Reading a nanobody interface on an ABM domain protein

The target is an ABM domain-containing protein from Actinomycetes, possibly one domain of a longer chain. The binding site spans a helical stretch, the neighboring strands and the loops joining them.

Target sequence: MLNVIATLTVKPECTDDFEAAVATARAAFLADEGCLRYDLQRVAKSEGDYVFIEAYDSKDALRRHGAMDEFAAMGQATKTFVTGPPVVTVMTPVGDQVDLAG

Starting nanobody: QVQLQESGGGLVQPGGSLTLSCAASGYSIWFMTFGWFRQAPGKENEGVAAIRARNGSTTYADSVKGRFTISRDNAKDTVYLRMNSLKPEDTAIYYCASTRYDIFDRDLFNYWGQGTQVTVSS

Here is the predicted structure of the unmutated complex.
């Protein structure tokens, strides 16, 4: 299992459009059974800071996600909404993890 | 739809220099980490250099540190590899590749160019 945190900042006037574009793409990402989680989070008490919380069952699933046309399309649709590139961290679990139904 | 095209390869004498270019098209590249990889005959594809989207930070294989420099020009959607002090062991097909992830792991690179031949002959 590989976990991913991606952080970025959205222009305050673009947050509704950004959230809509992510929601559209998320459905396509989750159609891949190896994409276990793809969830957009708004940072508490911020007006434009977001975190993606993602999980993949394998490195191959992570590679497939990055190659999807829908991921590229989301990038193009949100290009003018964001203030800069995301900071992306790929992580592996250490020790026991909570068993989440899903 | 997403295309990477390498250029700038060729024949050069030992000690010489070349600059490779990788032109990207088909989507915005400023979110992407780019890498150069190479494959010599009978050898595995190996990572040479990478440059990250966010701060332009770079990583180099030990075998090329101090001789090669990766850079990017986001306005031109182009990544470069300047190769100095070339040696015969640098002879290989050089590939440009890109990934949406901020790590230099060949298996996570999503898009690959077709390659450009670099030959360093004595």
């Amino acid at each position: 299992m590989l976990n991913v945190i991606a952080t970025l900042t959205v222009k305050p006037e673009c947050t509704d459009d950004f959230e809509a574009a992510v929601a559209t793409a998320r459905a396509a990402f989750l159609a891949d059974e190896g994409c276990l989680r793809y969830d957009l989070q708004r940072v508490a008490k911020s007006e434009g800071d977001y975190v993606f919380i993602e999980a993949y069952d394998s490195k191959d699933a992570l590679r497939r996600h990055g190659a999807m046309d829908e991921f590229a399309a989301m990038g193009q649709a949100t290009k003018t909404f964001v203030t800069g590139p995301p900071v992306v961290t790929v992580m592996t679990p250490v020790g026991d993890q909570v068993d989440l139904a899903g | 739809q997403v295309q990477l095209q390498e250029s700038g390869g060729g024949l050069v004498q030992p000690g010489g220099s070349l600059t490779l270019s990788c032109a990207a098209s088909g989507y915005s590249i400023w979110f992407m980490t780019f890498g150069w990889f190479r494959q010599a005959p009978g050898k595995e594809n190996e990572g040479v250099a990478a440059i990250r989207a966010r701060n332009g930070s770079t990583t180099y294989a030990d075998s090329v540190k101090g001789r090669f420099t990766i850079s990017r020009d986001n306005a031109k959607d182009t990544v470069y590899l300047r190769m100095n002090s070339l040696k015969p062991e640098d002879t290989a097909i050089y590939y440009c590749a890109s990934t949406r992830y901020d790590i230099f792991d060949r298996d996570l690179f999503n898009y690959w160019g077709q390659g450009t031949q670099v030959t360093v002959s004595s």

Nothing here is measured: the structures are computed, and every verdict on binding is inferred from them. Residues are numbered sequentially along each chain, without an antibody numbering scheme. All substitutions are in the nanobody, whose binding loops are CDR1, CDR2 and CDR3. Each mutant is made from, and compared with, the best design so far, called the incumbent.

Problem. Binder S28 in CDR1 rests against target K79, and Y111 in CDR3 hydrogen-bonds to target A67's backbone. Is predicted binding tighter or looser after S to Y at position 28 and Y to F at position 111?

Solution. Neither, really, so the starting design stays. Y28 reaches target F71 and G75, while F111, lacking a hydroxyl, loses the hydrogen bond. Gain and loss may cancel.

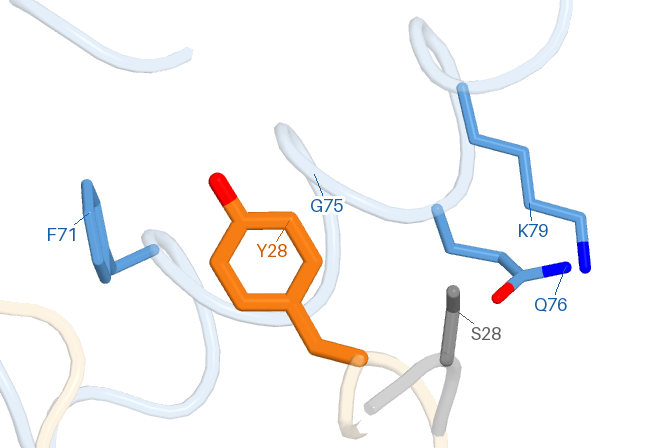
S to Y at position 28 near target F71, G75 and K79, with the old side chain gray, the new one orange and target residues blue. Throughout, dashed lines are the polar contacts of just the one model drawn; the text goes by what most predictions agree on, which may be fewer bonds.

Problem. Binder I29 in CDR1 makes no lasting target contact, while Y101 in CDR3 hydrogen-bonds to the backbone of target L62 and G66 and touches V90. Would a mutant with I to L at position 29 and Y to S at position 101 be preferred?

Solution. Yes, it is predicted to bind far better, and both substitutions carry forward. L29 stays off the target and S101 only grazes V88 and V90, but binder Y27 gains target A72 and A73, and binder R100 forms a salt bridge with target E54. Removing the ring may let the loops settle differently, though neither substitution is tested alone.

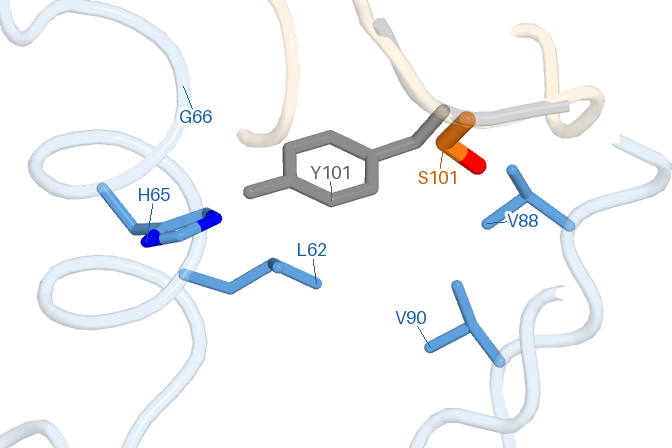
Y to S at position 101 near target L62, G66 and V90.

Problem. Binder R54 in CDR2 lies against target P85 and V87, and R106 in CDR3 has no stable contact. After R to H at position 54 and R to A at position 106, does predicted binding go down?

Solution. No, it goes up, and this mutant becomes the incumbent. H54 keeps V87 and A106 stays clear, while binder Q1 and M32 pick up target D69 and F71. Less positive charge beside a nonpolar patch might help, but the contacts offer no clear explanation.

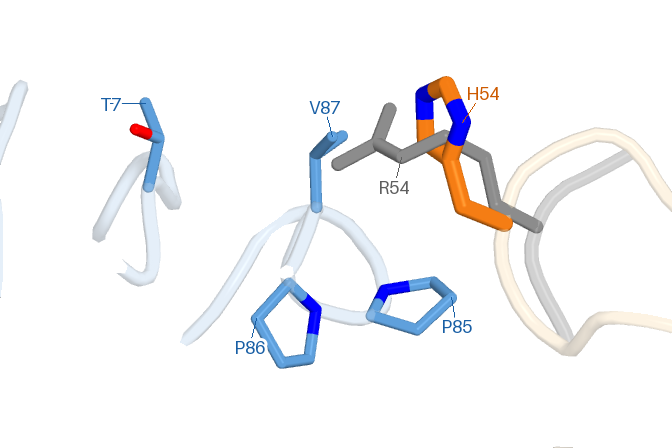
R to H at position 54 near target P85 and V87.

Problem. Binder S28 now makes a backbone hydrogen bond with target Q76, and F31 in CDR1 covers target F71 and G75. Say whether S to D at position 28 with F to Y at position 31 hurts or helps.

Solution. It hurts predicted binding greatly. The mutant cannot be placed reliably on the target. Either the new charge or a hydroxyl pushed into a nonpolar contact could be responsible.

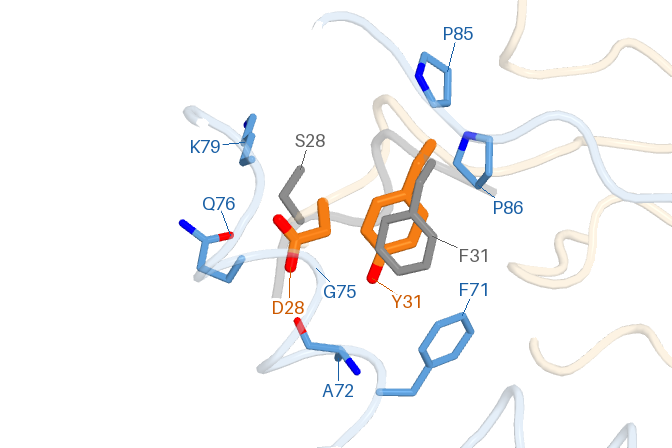
S to D at position 28 and F to Y at position 31 near target F71, G75 and Q76.

Problem. In CDR3, binder R100 pairs with target E54 and touches F71, while D107 skims target K59 and R63. Tighter or looser after R to L at position 100 and D to W at position 107?

Solution. Looser, by prediction. L100 nestles among target L62, H65, G66 and F71, and W107 meets K59 and D60, so more contact need not mean a better design. The cost could lie in the lost salt bridge or in replacing an acid near basic residues with a bulky ring.

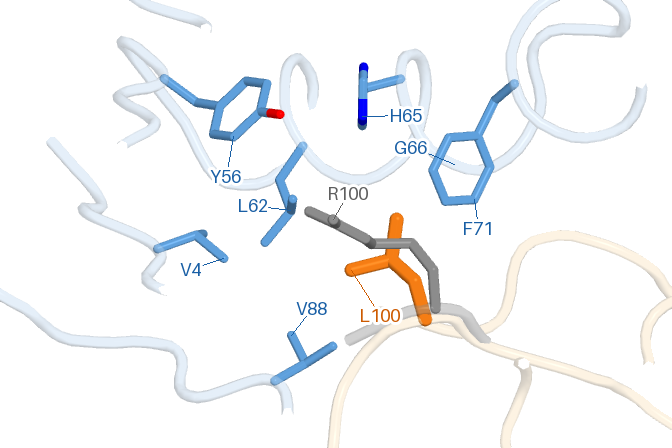
R to L at position 100 near target L62, H65 and F71.

Problem. Binder W30 in CDR1 hydrogen-bonds to target G75's backbone and lies across K79, V82, G84 and P85. Binder I103 in CDR3 touches target V90. Would W to S at position 30 with I to T at position 103 be preferred?

Solution. No, the incumbent is expected to bind far better. No dependable binding arrangement emerges. Both substitutions remove nonpolar surface, a plausible cause that this mutant cannot assign to either.

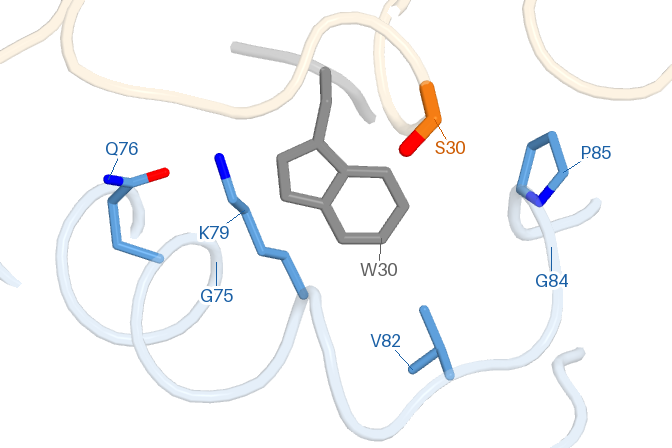
W to S at position 30 near target G75, K79 and P85.

Problem. Binder S101 brushes target L62, V88 and V90, and Y111 bonds to target A67's backbone. After S to L at position 101 and Y to S at position 111, does predicted binding go down?

Solution. Yes, steeply. L101 meets L62 and V90, but S111 loses contact and binder I103 leaves V90. Leucine may crowd the loop, or serine may be too short to replace tyrosine.

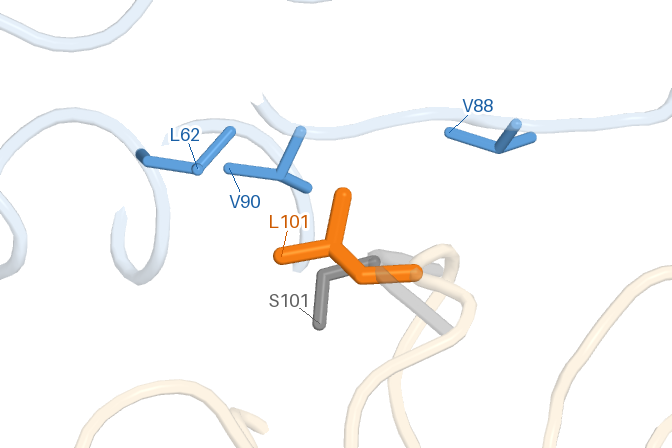
S to L at position 101 near target L62, V88 and V90.

Problem. Binder F31 sits against target F71 and G75, and N110 in CDR3 hydrogen-bonds to target R63's backbone beside G66 and A67. Say whether F to K at position 31 with N to S at position 110 hurts or helps.

Solution. It hurts badly in the prediction, leaving the binder's placement uncertain. A charged lysine seems ill suited to this nonpolar spot, though the paired change leaves the cause open.

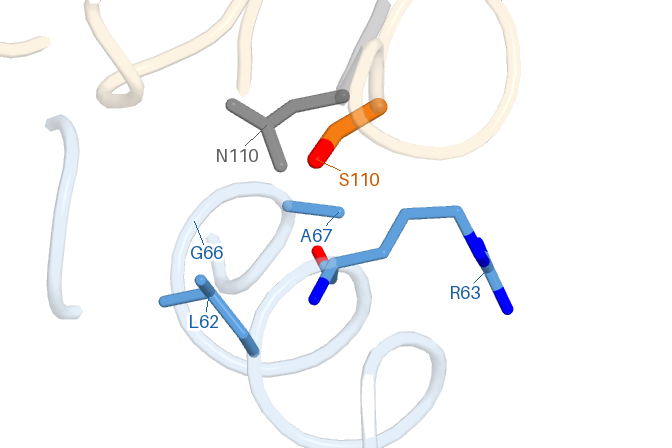
N to S at position 110 near target R63, G66 and A67, with the mutant laid onto the earlier design's pose.

Problem. Binder Y27 in CDR1 lies along target A72, A73 and Q76, and A53 in CDR2 touches target P85. Tighter or looser after Y to F at position 27 and A to D at position 53?

Solution. Much looser, as modelled. F27 loses contact, D53 hardly reaches P85, and binder W30 loses its hydrogen bond. The tyrosine hydroxyl may help position CDR1, or a charge may be unwelcome against proline.

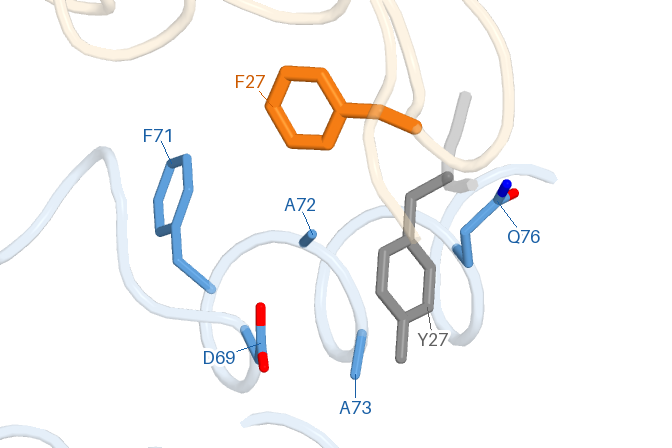
Y to F at position 27 near target A72, A73 and Q76.

Problem. Binder F31 contacts target F71 and G75, while D102 in CDR3 grazes target V88. Would F to S at position 31 with D to Y at position 102 be preferred?

Solution. No, the incumbent's predicted binding is far better. The mutant finds no convincing position on the target. Replacing F31 again accompanies a collapse, suggesting that its ring matters, although Y102 could also interfere.

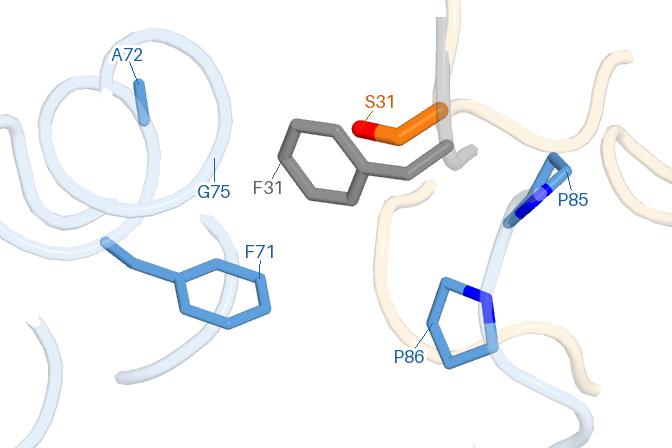
F to S at position 31 near target F71 and G75.

Problem. Binder N110 bonds to target R63's backbone and lies against G66 and A67. After N to S at position 110 alone, does predicted binding go down?

Solution. No, it goes up, making a new incumbent. S110 keeps those contacts and adds a hydrogen bond to A67's backbone, while binder R100 gains one to target Y56. A short hydroxyl side chain probably fits the helix end more closely. This points to lysine at 31 as the trouble in the earlier pairing.

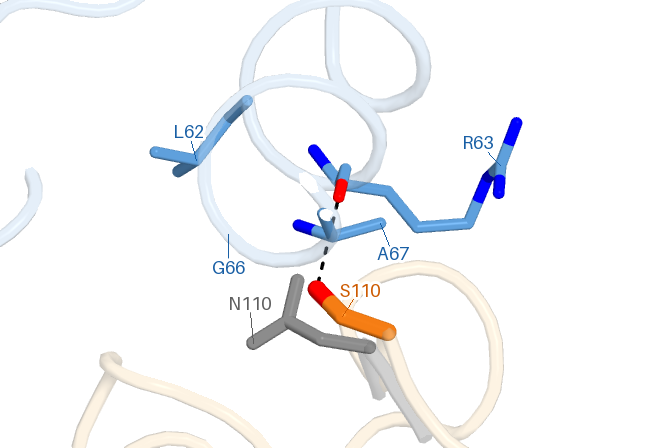
N to S at position 110 near target R63, G66 and A67.

Problem. Binder L108 in CDR3 rests against target K59 and L62. Say whether L to Q at position 108 hurts or helps.

Solution. It hurts predicted binding severely. Q108 only skims K59 and R63, and several CDR1 contacts disappear too. A polar amide is probably a poor partner for leucine and the hydrocarbon stem of lysine.

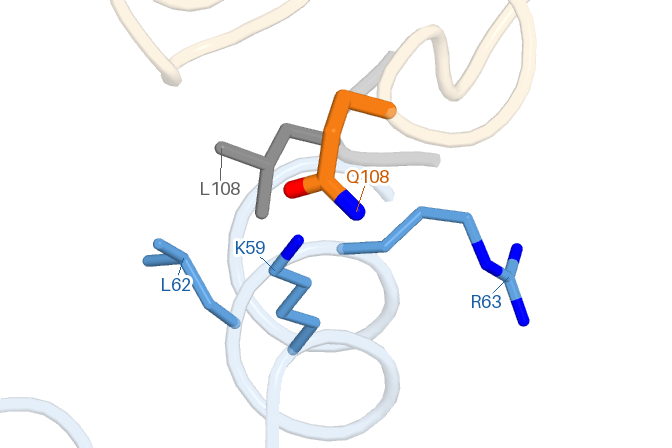
L to Q at position 108 near target K59, L62 and R63.

Problem. Binder W30 bonds to target G75's backbone and spans K79, V82, G84 and P85. Tighter or looser after W to S at position 30 alone?

Solution. Far looser in the prediction. S30 keeps just a faint touch on P85, and binder F31 shifts from target F71 and G75 toward V82, P85 and P86. Tryptophan appears to anchor CDR1 by combining a broad ring with a hydrogen-bond donor.

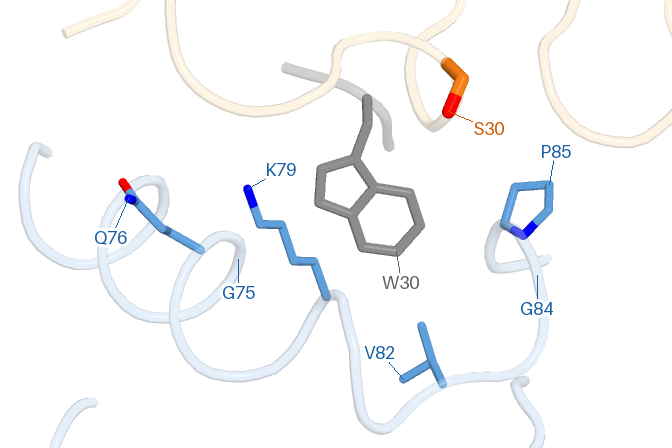
W to S at position 30 near target G75, V82 and P85.

Problem. Binder S28 makes a backbone hydrogen bond with target Q76. Would a mutant with S to M at position 28 be preferred?

Solution. No, the incumbent is predicted to bind better. M28 holds no contact, and binder Y27 loses target A73. The loop may shift, but size alone is a doubtful explanation, since the earlier mutant with tyrosine here held level.

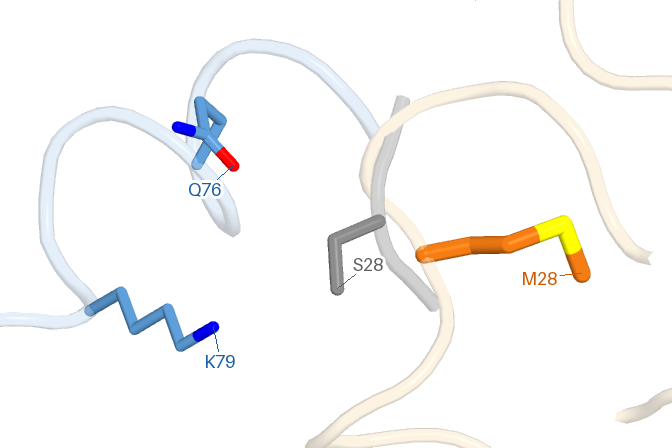
S to M at position 28 near target Q76 and K79.

Problem. Binder R100 forms a salt bridge with target E54, hydrogen-bonds to Y56 and touches H65 and F71. After R to I at position 100, does predicted binding go down?

Solution. No, it stays about level, and the incumbent keeps its arginine. I100 fits against target L62, G66 and F71, so nonpolar packing apparently can replace the polar bonds. This casts suspicion on W107 in the earlier mutant, though leucine and isoleucine need not behave alike.

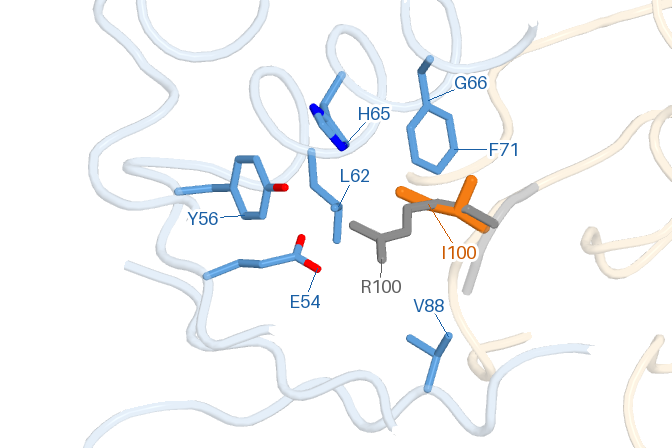
R to I at position 100 near target E54, Y56, L62 and F71.

Problem. In CDR3, binder D105 forms a salt bridge with target K59, and F109 brushes target R63. Say whether D to N at position 105 with F to M at position 109 hurts or helps.

Solution. Neither, by prediction, so the incumbent stays. N105 loses the bridge and M109 still brushes R63, while binder D102 gains contacts with target V88, T89 and V90. These may compensate, or the bridge may contribute little.

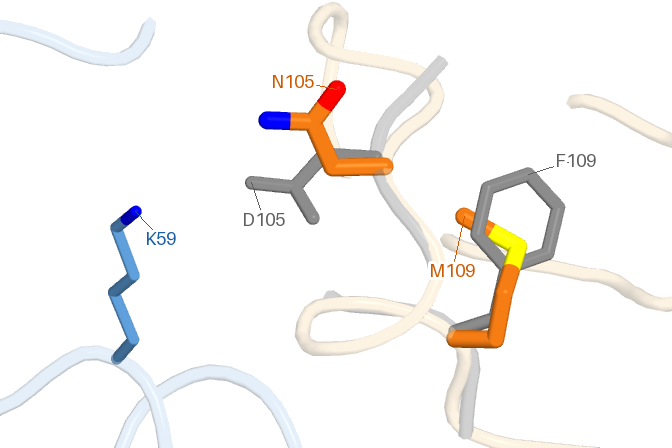
D to N at position 105 and F to M at position 109, with target K59.

Problem. Binder Y27 rests along target A72, A73 and Q76. Tighter or looser after Y to L at position 27?

Solution. Much looser, as computed. L27 loses the target, and binder S28 and W30 lose their hydrogen bonds. Since phenylalanine also loses contact here, tyrosine's reach and hydroxyl probably matter beyond its hydrophobicity.

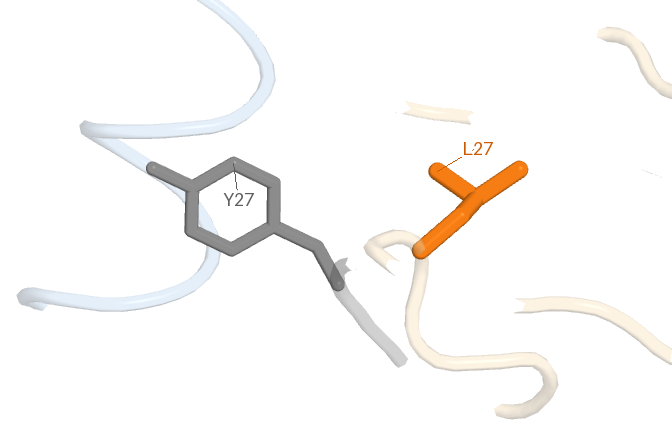
Y to L at position 27, with the old binder laid onto the new pose and no target residue close enough to draw.

Problem. Binder W30 and F31 together cover target F71, G75, K79, V82, G84 and P85. Would W to S at position 30 with F to K at position 31 be preferred?

Solution. No, the incumbent is expected to bind far better. The mutant has no trustworthy placement, consistent with losing the aromatic core of CDR1's contact.

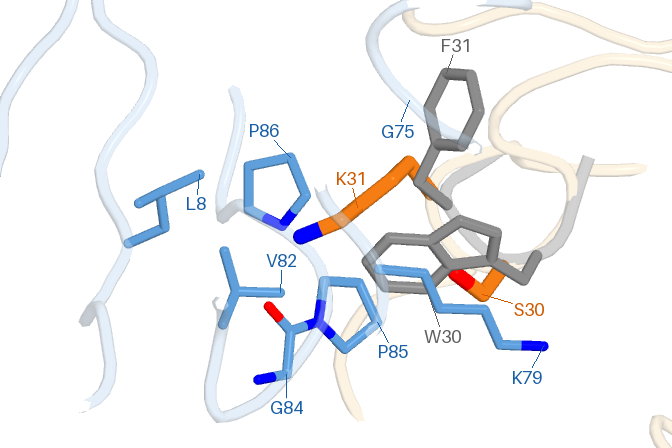
W to S at position 30 and F to K at position 31 near target G75, V82 and P85, with the mutant laid onto the earlier design's pose.

The best design carries I to L at position 29, R to H at position 54, Y to S at position 101, R to A at position 106 and N to S at position 110. Its interface is modelled with confidence, and its predicted binding is far better than the starting design's.

Final nanobody: QVQLQESGGGLVQPGGSLTLSCAASGYSLWFMTFGWFRQAPGKENEGVAAIRAHNGSTTYADSVKGRFTISRDNAKDTVYLRMNSLKPEDTAIYYCASTRSDIFDADLFSYWGQGTQVTVSS

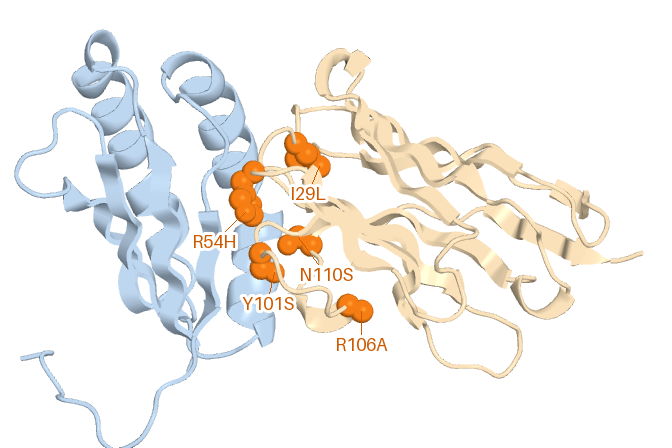
The final complex, with the target pale blue, the binder pale orange and side chains that differ from the start as orange spheres.

Against this target, the predictions favor an aromatic CDR1: tyrosine at 27 along target A72, A73 and Q76, tryptophan at 30 between target G75 and P85, and probably phenylalanine at 31 against target F71. In CDR3 they favor nonpolar leucine at 108 against target K59 and L62, and serine at 110 to bond with the backbone of target R63 and A67. Serine at 101 and tyrosine at 111 look worth keeping, though the evidence comes only from paired substitutions. Position 100 accepts arginine or isoleucine, and the salt bridge from 105 appears dispensable. The predictions argue against shrinking the CDR1 aromatics, placing methionine at 28, or putting polar or charged groups where the binder covers the target's nonpolar surface.